Target, DUF1801 domain-containing protein from Alphaproteobacteria (possibly one domain of it): MIFIAVSEARKLTSPPNVTLEKIRAFLLSLPDVTEGMSWDAVSFKVNKKAIVFWNPKYDCPVFKVTMDERDFLLEVDGETFFTTDHHRNYPCILGRPEKLDFDWVKANLMRTWRKQVSKATLKIFDSKN
Starting binder, a 63-residue minibinder: QSFEEQLREVLRLLTRFMVEIRKIRESGSGEDIEEARLEISTIMMPLYFALDDFEDELAKEAQ

Predicted starting complex, target first:
């Protein structure tokens, strides 16, 4: 009995696939990205626009997506992605760190950065990669 | 999507923000204040995204 309970507790507390530290390392490797605080939440910005927030209430990232992508993700992967009463009417989505795929996270963050970074910086970035 | 829809969402989020500020001002409990601060953190995220989008829409209309 006790060994079974310990095993299930370990499964419930598995290390997250995605952490604030992983997101920080990836984003700060991109040109012109800054880290700051937006109210009480860690935020990353480029060209004065937010890329992602770390929500302190749910202890998870909040990503920009289109409304169509949000609806798709909620439908096909509701174990990973969710929304809240405050977020549901805007094109953004929350993801559970223990379920998120970091390759998906990097792709989303890159897309948002590319949309928001200056054209001059983007041109230089693309010429080197 | 439309400018009017974006504006309505900003107004809705600001109303929710004001509700939480009022709770902070009226509460004597540290637990209630911390809960309200966490709600404000949550409200501010789509609000920041929406305000960024407003700036983009205004820049497009100015051109």
């Amino acid at each position: 009995m006790i060994f079974i309970a310990v095993s299930e507790a370990r499964k419930l507390t598995s290390p997250p696939n995605v952490t604030l530290e992983k997101i920080r390392a990836f984003l700060l490797s991109l040109p012109d990205v800054t880290e700051g605080m937006s109210w009480d939440a860690v935020s990353f910005k480029v060209n004065k626009k937010a890329i992602v927030f770390w929500n302190p209430k749910y202890d998870c990232p909040v990503f920009k997506v289109t409304m169509d992508e949000r609806d798709f993700l909620l439908e096909v992967d509701g174990e990973t992605f969710f929304t809240t009463d405050h977020h549901r009417n805007y094109p953004c989505i929350l993801g559970r760190p223990e379920k998120l795929d970091f390759d998906w996270v990097k792709a989303n963050l890159m897309r948002t950065w590319r949309k928001q970074v200056s054209k001059a910086t983007l041109k230089i970035f693309d010429s080197k990669n | 999507q439309s400018f009017e829809e974006q504006l309505r969402e900003v107004l809705r989020l600001l109303t929710r923000f004001m509700v939480e500020i009022r709770k902070i001002r009226e509460s004597g409990s540290g637990e209630d204040i911390e809960e309200a601060r966490l709600e404000i953190s949550t409200i501010m995220m789509p609000l920041y995204f929406a305000l960024d989008d407003f700036e983009d829409e205004l820049a497009k209309e100015a051109q």

The site combined strands and loops of the target. Ala50, Phe53, Val62 and Cys92 offered mostly nonpolar surface, with the ring of Tyr90 close by. Around them lay charged and polar groups: Asp40 and Asp85 were acidic, Lys49, Lys57 and Lys64 basic, and His86, His87 and Asn89 could form hydrogen bonds. The binder faced this surface with two helices. Nothing here was measured: the structures were computed, and so was each effect on binding, from how a structure prediction model judged the interface.

The first candidate carried F49W, in the second helix. Phe49 lay against the target's Ala50, Phe53, Lys64, Tyr90 and Cys92, and its backbone hydrogen-bonded to Tyr90. The candidate was expected to be a stronger binder, by a plain margin, and became the running best. Trp49 kept those packing partners, added Val62 and Phe63, and its side chain hydrogen-bonded to the backbone of Ala50. A larger aromatic surface with a polar NH probably suited this mostly nonpolar patch.

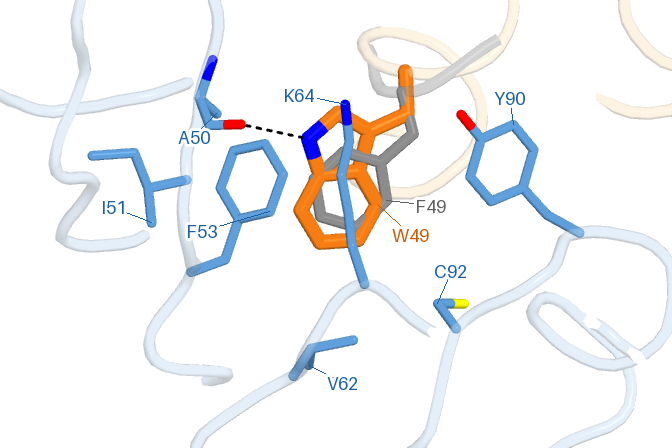
F49W in close-up, with the old side chain gray, the new one orange and target residues Ala50, Ile51, Phe53, Val62, Lys64, Tyr90 and Cys92 blue. In every panel, a dashed line is a polar contact in that particular model; a bond that most other predictions lack is treated as absent in the text.

Next came R37L and S41R together, both in the second helix. Arg37 formed a salt bridge with the target's Asp40, while Ser41 rested on Pro56. This candidate was expected to be a far weaker binder, so the running best stood. The model gave no reliable placement for either new side chain. Loss of the positive charge facing Asp40 may have contributed, but the pair cannot be separated here.

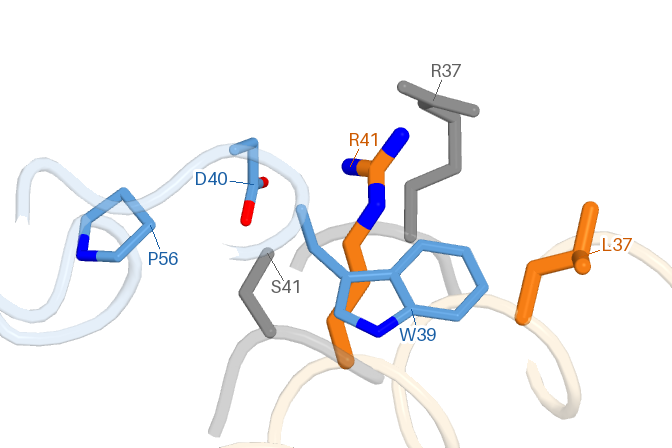
R37L and S41R in close-up, with target residues Trp39, Asp40 and Pro56.

The next candidate tested I43W. Ile43, in the second helix, made nonpolar contact with the target's His86. The change was expected to make a far weaker binder and was dropped. No trustworthy pose for Trp43 emerged, so its contacts cannot be read. The likeliest explanation is size: the bulky ring system may not have fitted where Ile43 had.

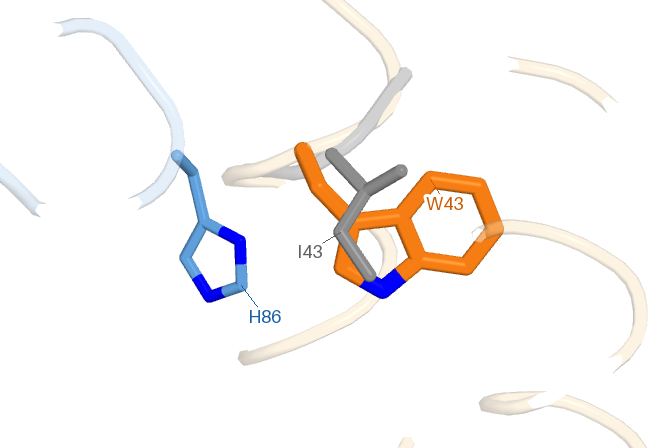
I43W in close-up, with target residue His86.

Position 41 returned with S41T alone. Ser41 still touched only Pro56 of the target. With threonine there, the candidate was expected to be a stronger binder, again plainly, and it replaced the running best. Thr41 reached Trp39, Asp40, Ala41 and Pro56, and its side chain hydrogen-bonded to the backbone of Asp40. The extra methyl group probably added contact while the hydroxyl stayed available. The neighboring Thr42 lost its contact with His87.

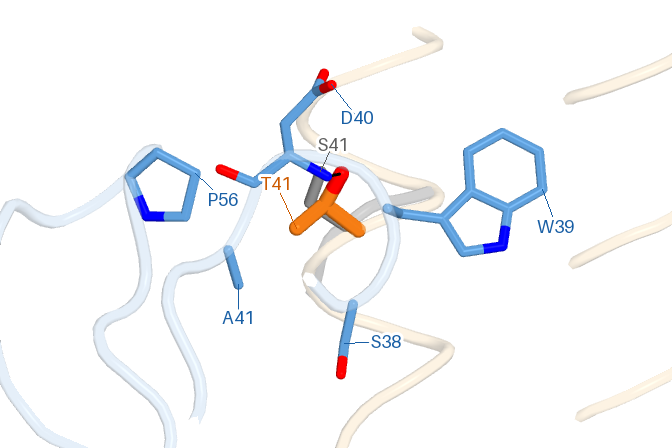
S41T in close-up, with target residues Ser38, Trp39, Asp40, Ala41 and Pro56.

The following candidate paired F17L, in the first helix, with W49F, in the second. Phe17 packed against the target's Trp39; Trp49 covered the patch described above and hydrogen-bonded to the Ala50 backbone. The pair was expected to be a far weaker binder, and neither change was kept. Leu17 held no steady contact with the target, and Phe49 lost Val62, Phe63 and the hydrogen bond. Less aromatic surface at both positions is a plausible cause, though the two shares remain unknown.

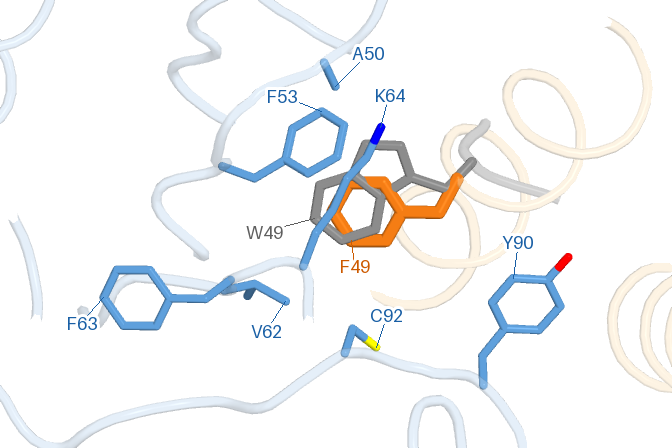
W49F in close-up, with target residues Ala50, Phe53, Val62, Phe63, Lys64, Tyr90 and Cys92.

R16Q and M45N were then tried together. Arg16, in the first helix, lay near the target's Asp85 and His86 and hydrogen-bonded to the histidine. Met45, in the second, packed on Phe53, Asn55 and Val62. The double change was expected to be a plainly stronger binder, and both substitutions were carried forward. Gln16 hydrogen-bonded to Asp85 and His86; Asn45 hydrogen-bonded to Asn55 and His87 while still touching Phe53. Elsewhere, the binder's Arg12 gained a salt bridge with Asp85. Polar side chains probably matched these polar neighbors well, but the gain belongs to the pair.

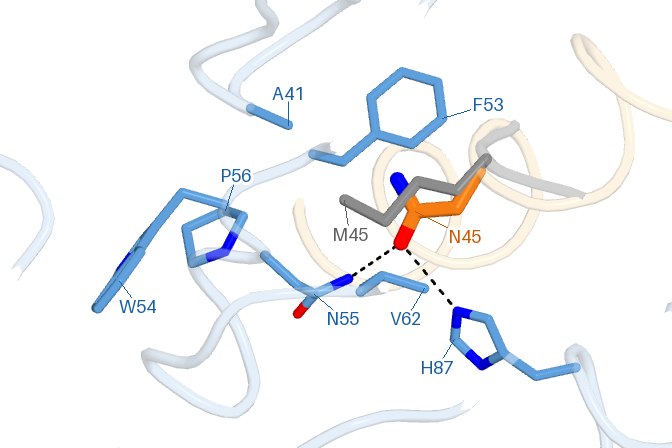
M45N in close-up, with target residues Ala41, Phe53, Trp54, Asn55, Pro56, Val62 and His87.

The next candidate carried W49D. Trp49 was still spread over Ala50, Phe53, Val62, Phe63, Lys64, Tyr90 and Cys92 of the target. It was expected to be a far weaker binder, leaving the running best in place. Asp49 had no dependable modelled position. A small, charged side chain probably could not replace the broad aromatic contact, even with Lys64 nearby.

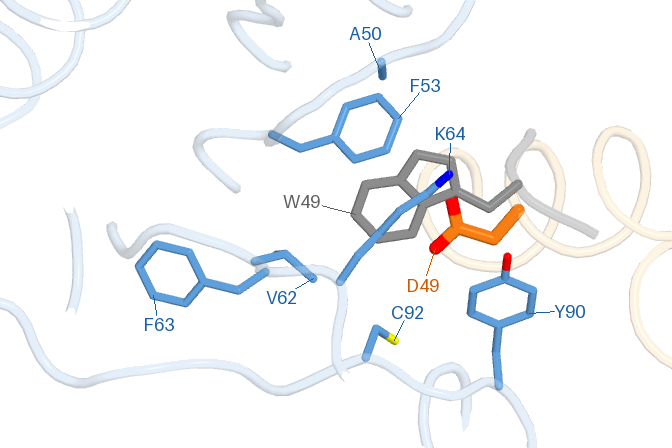
W49D in close-up, with the variant laid onto the earlier design's pose and target residues Ala50, Phe53, Val62, Phe63, Lys64, Tyr90 and Cys92.

E9N moved attention to the first helix, where Glu9 touched the target's Asn89 and hydrogen-bonded to it. This candidate was expected to bind about as well as the running best, which was kept. Asn9 retained the packing but not the hydrogen bond. That single bond to an uncharged partner probably contributed little.

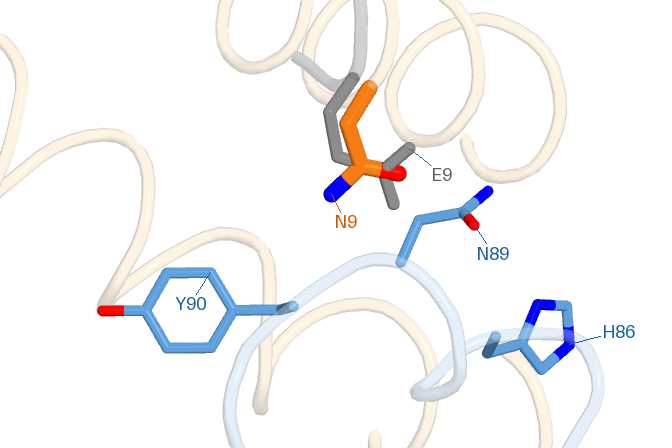
E9N in close-up, with target residues His86, Asn89 and Tyr90.

At position 39 in the second helix, the change was E39N. The binder's Glu39 formed a salt bridge with the target's Lys57 and also packed on and hydrogen-bonded to His86. Predicted binding was essentially unchanged, and Glu39 stayed. Asn39 gave up the His86 contacts and replaced the salt bridge with a hydrogen bond to Lys57. That remaining polar link may have been enough.

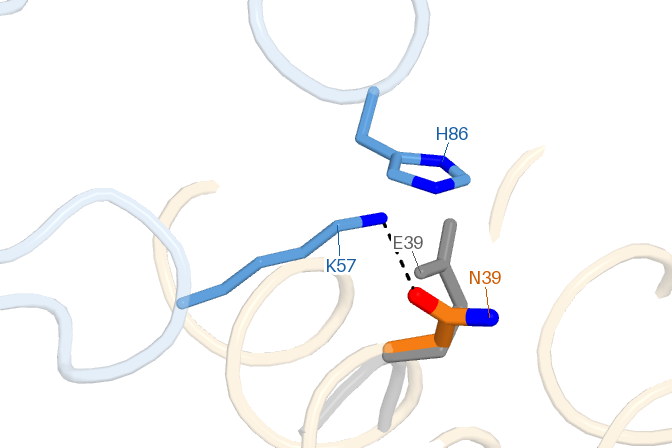
E39N in close-up, with target residues Lys57 and His86.

E31G and Y48E came as a pair in the second helix. Glu31 had no steady contact with the target, while Tyr48 packed on Ser38 and Phe53. The candidate was expected to be neither a stronger nor a weaker binder to any clear degree, and was not adopted. Gly31 remained without contact. Glu48 kept Phe53, hydrogen-bonded to Ser38 and formed a salt bridge with Lys45. The new charge pairing may have offset the lost aromatic ring.

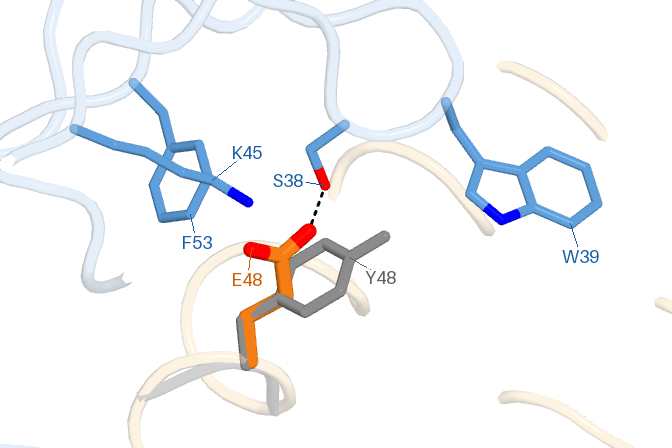
Y48E in close-up, with target residues Ser38, Trp39, Lys45 and Phe53.

E9N then reappeared alongside M18Q, both in the first helix. Glu9 had its packing and hydrogen bond to the target's Asn89; Met18 had no steady target contact. Again the expected binding was about level, and the running best was retained. Asn9 kept only the packing, and Gln18 touched nothing steadily. This agreed with E9N alone, and a residue without contacts would be expected to matter little.

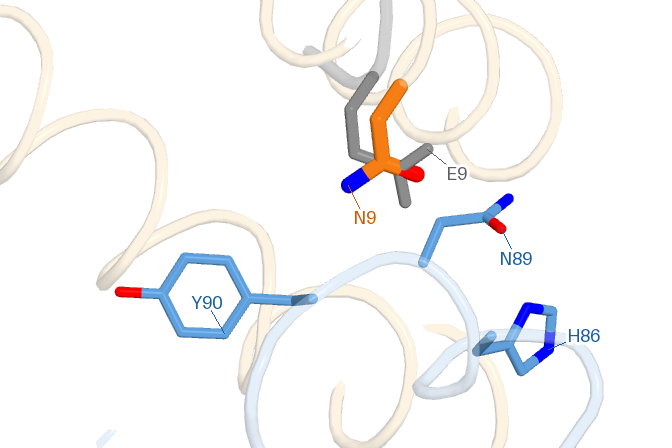
E9N in close-up, with target residues His86, Asn89 and Tyr90.

The next pair was E31G and P46L. Glu31 lacked target contact, whereas Pro46, in the second helix, packed on His87 and Tyr90. This candidate was expected to be a weaker binder, plainly rather than drastically, and was set aside. Leu46 actually added contact with His86, but the first helix lost Glu9's hydrogen bond to Asn89 and Arg12's links to Asp85. E31G had done no visible harm beside Y48E, so suspicion falls on P46L, though it was never tested alone. The lost charge pairing at Asp85 may explain part of the drop.

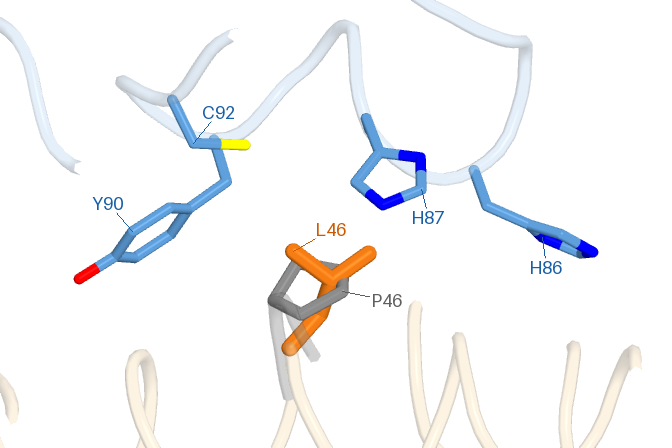
P46L in close-up, with target residues His86, His87, Tyr90 and Cys92.

Y48E was next tested by itself, again replacing the Tyr48 that lay on the target's Ser38 and Phe53. Expected binding did not shift noticeably, so tyrosine remained. Glu48 made the same contacts as before: a hydrogen bond to Ser38, a salt bridge with Lys45 and packing on Phe53. Charge pairing again seemed a fair exchange for the ring.

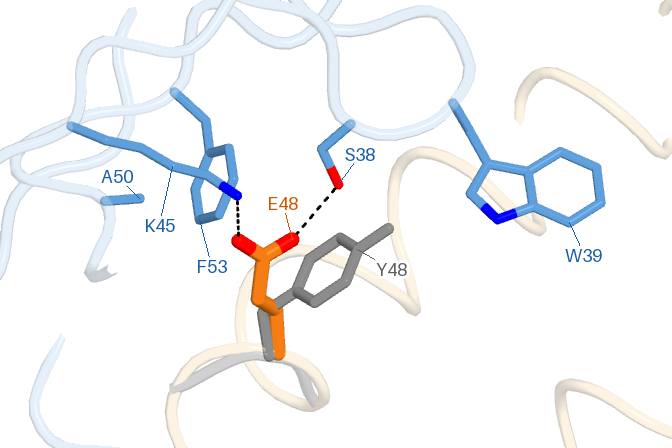
Y48E in close-up, with target residues Ser38, Trp39, Lys45, Ala50 and Phe53.

Q16N shortened a side chain in the first helix. Gln16 hydrogen-bonded to the target's Asp85 and His86 and packed on the histidine. The candidate was expected to match the running best closely, and Gln16 was kept. Asn16 held on to His86 but lost Asp85. Its shorter polar side chain probably still met the main need here.

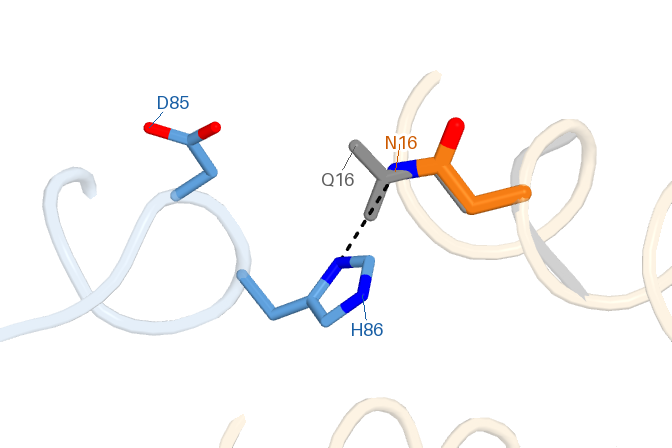
Q16N in close-up, with target residues Asp85 and His86.

Then came D53V, near the end of the second helix. Asp53 packed on the target's Tyr90 and hydrogen-bonded to it. The valine candidate was expected to be a far weaker binder, and the aspartate was retained. Val53 made no steady contact with the target. It cannot form a side-chain hydrogen bond, which probably accounts for at least some of the loss.

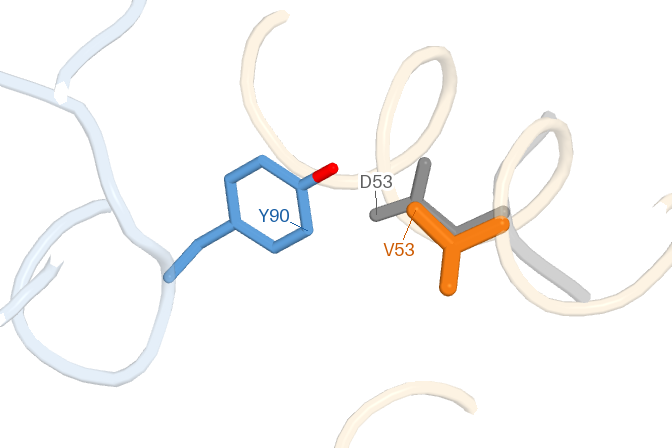
D53V in close-up, with target residue Tyr90.

R37Q revisited the arginine that formed a salt bridge with the target's Asp40. Binding was expected to stay about the same, and Arg37 remained. Gln37 made only slight contact with Trp39, and the binder's Thr41 lost its own contact with that tryptophan. The contacts do not explain why so little changed; perhaps the salt bridge was worth little on this exposed, polar edge.

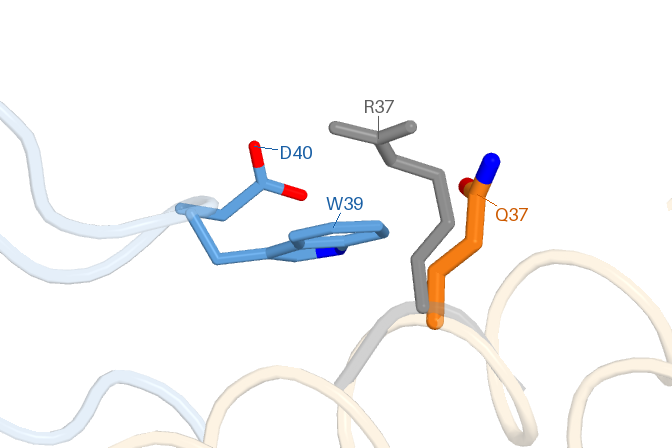
R37Q in close-up, with target residues Trp39 and Asp40.

The last candidate joined E35D and I43L in the second helix. Glu35 had no steady target contact, and Ile43 packed on His86. It was expected to be neither clearly stronger nor clearly weaker, and the running best stood. Leu43 still packed on His86, while Leu13 lost its contact there and Gln16 its hydrogen bond to Asp85. Leucine is similar to isoleucine in size and polarity, which fits the small effect.

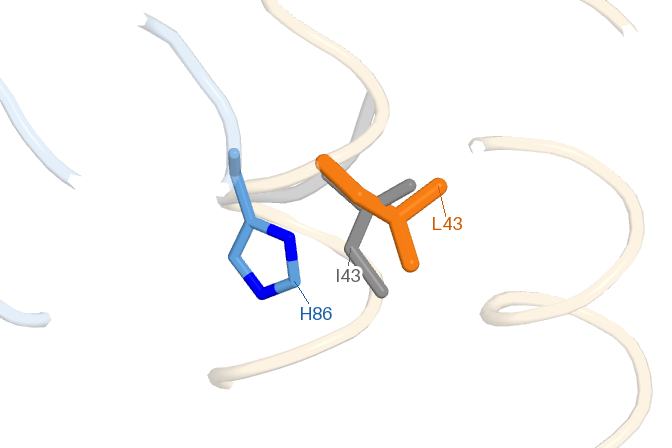
I43L in close-up, with target residue His86.

The overall best therefore carried F49W, S41T, R16Q and M45N, and was expected to be a far stronger binder than the starting design.

Final binder: QSFEEQLREVLRLLTQFMVEIRKIRESGSGEDIEEARLEITTIMNPLYWALDDFEDELAKEAQ

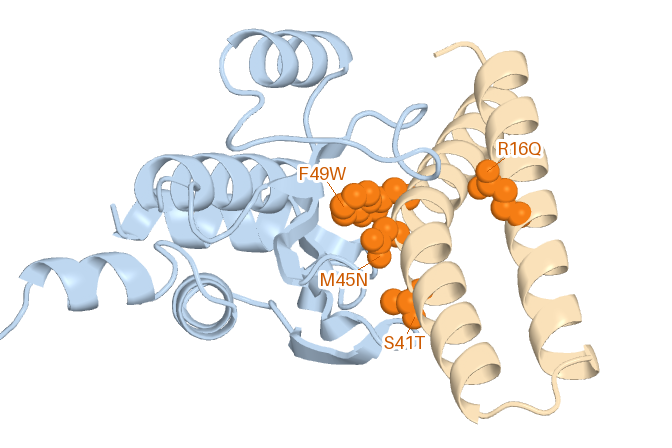
The whole final complex, with the target pale blue, the binder pale orange and the side chains that differ from the start shown as orange spheres.

For this target, the predictions favor a broad aromatic side chain at binder position 49, over Ala50, Phe53, Val62, Tyr90 and Cys92. Tryptophan did better than phenylalanine there, and aspartate should be avoided. Position 53 favors aspartate, which can hydrogen-bond to Tyr90; valine was a poor substitute. Position 41 favors threonine over serine beside Asp40 and Pro56. Arginine there is a risk, although it was tried only with R37L.

Position 43 suits a medium-sized nonpolar residue against His86: isoleucine and leucine were about equal, but tryptophan was far worse. Polar residues at 16 and 45 look favorable as a pair facing Asp85, His86, Asn55 and His87, and position 16 accepted either glutamine or asparagine. Keeping Phe17 and Pro46 is sensible but less certain, since each was changed only alongside another residue. Positions 9, 37, 39 and 48 tolerated the polar replacements tried singly, so they leave room for other design needs. The broader lesson is to protect the aromatic contact at 49 and the polar contact at 53 first, and not to assume that every salt bridge or added contact will improve predicted binding.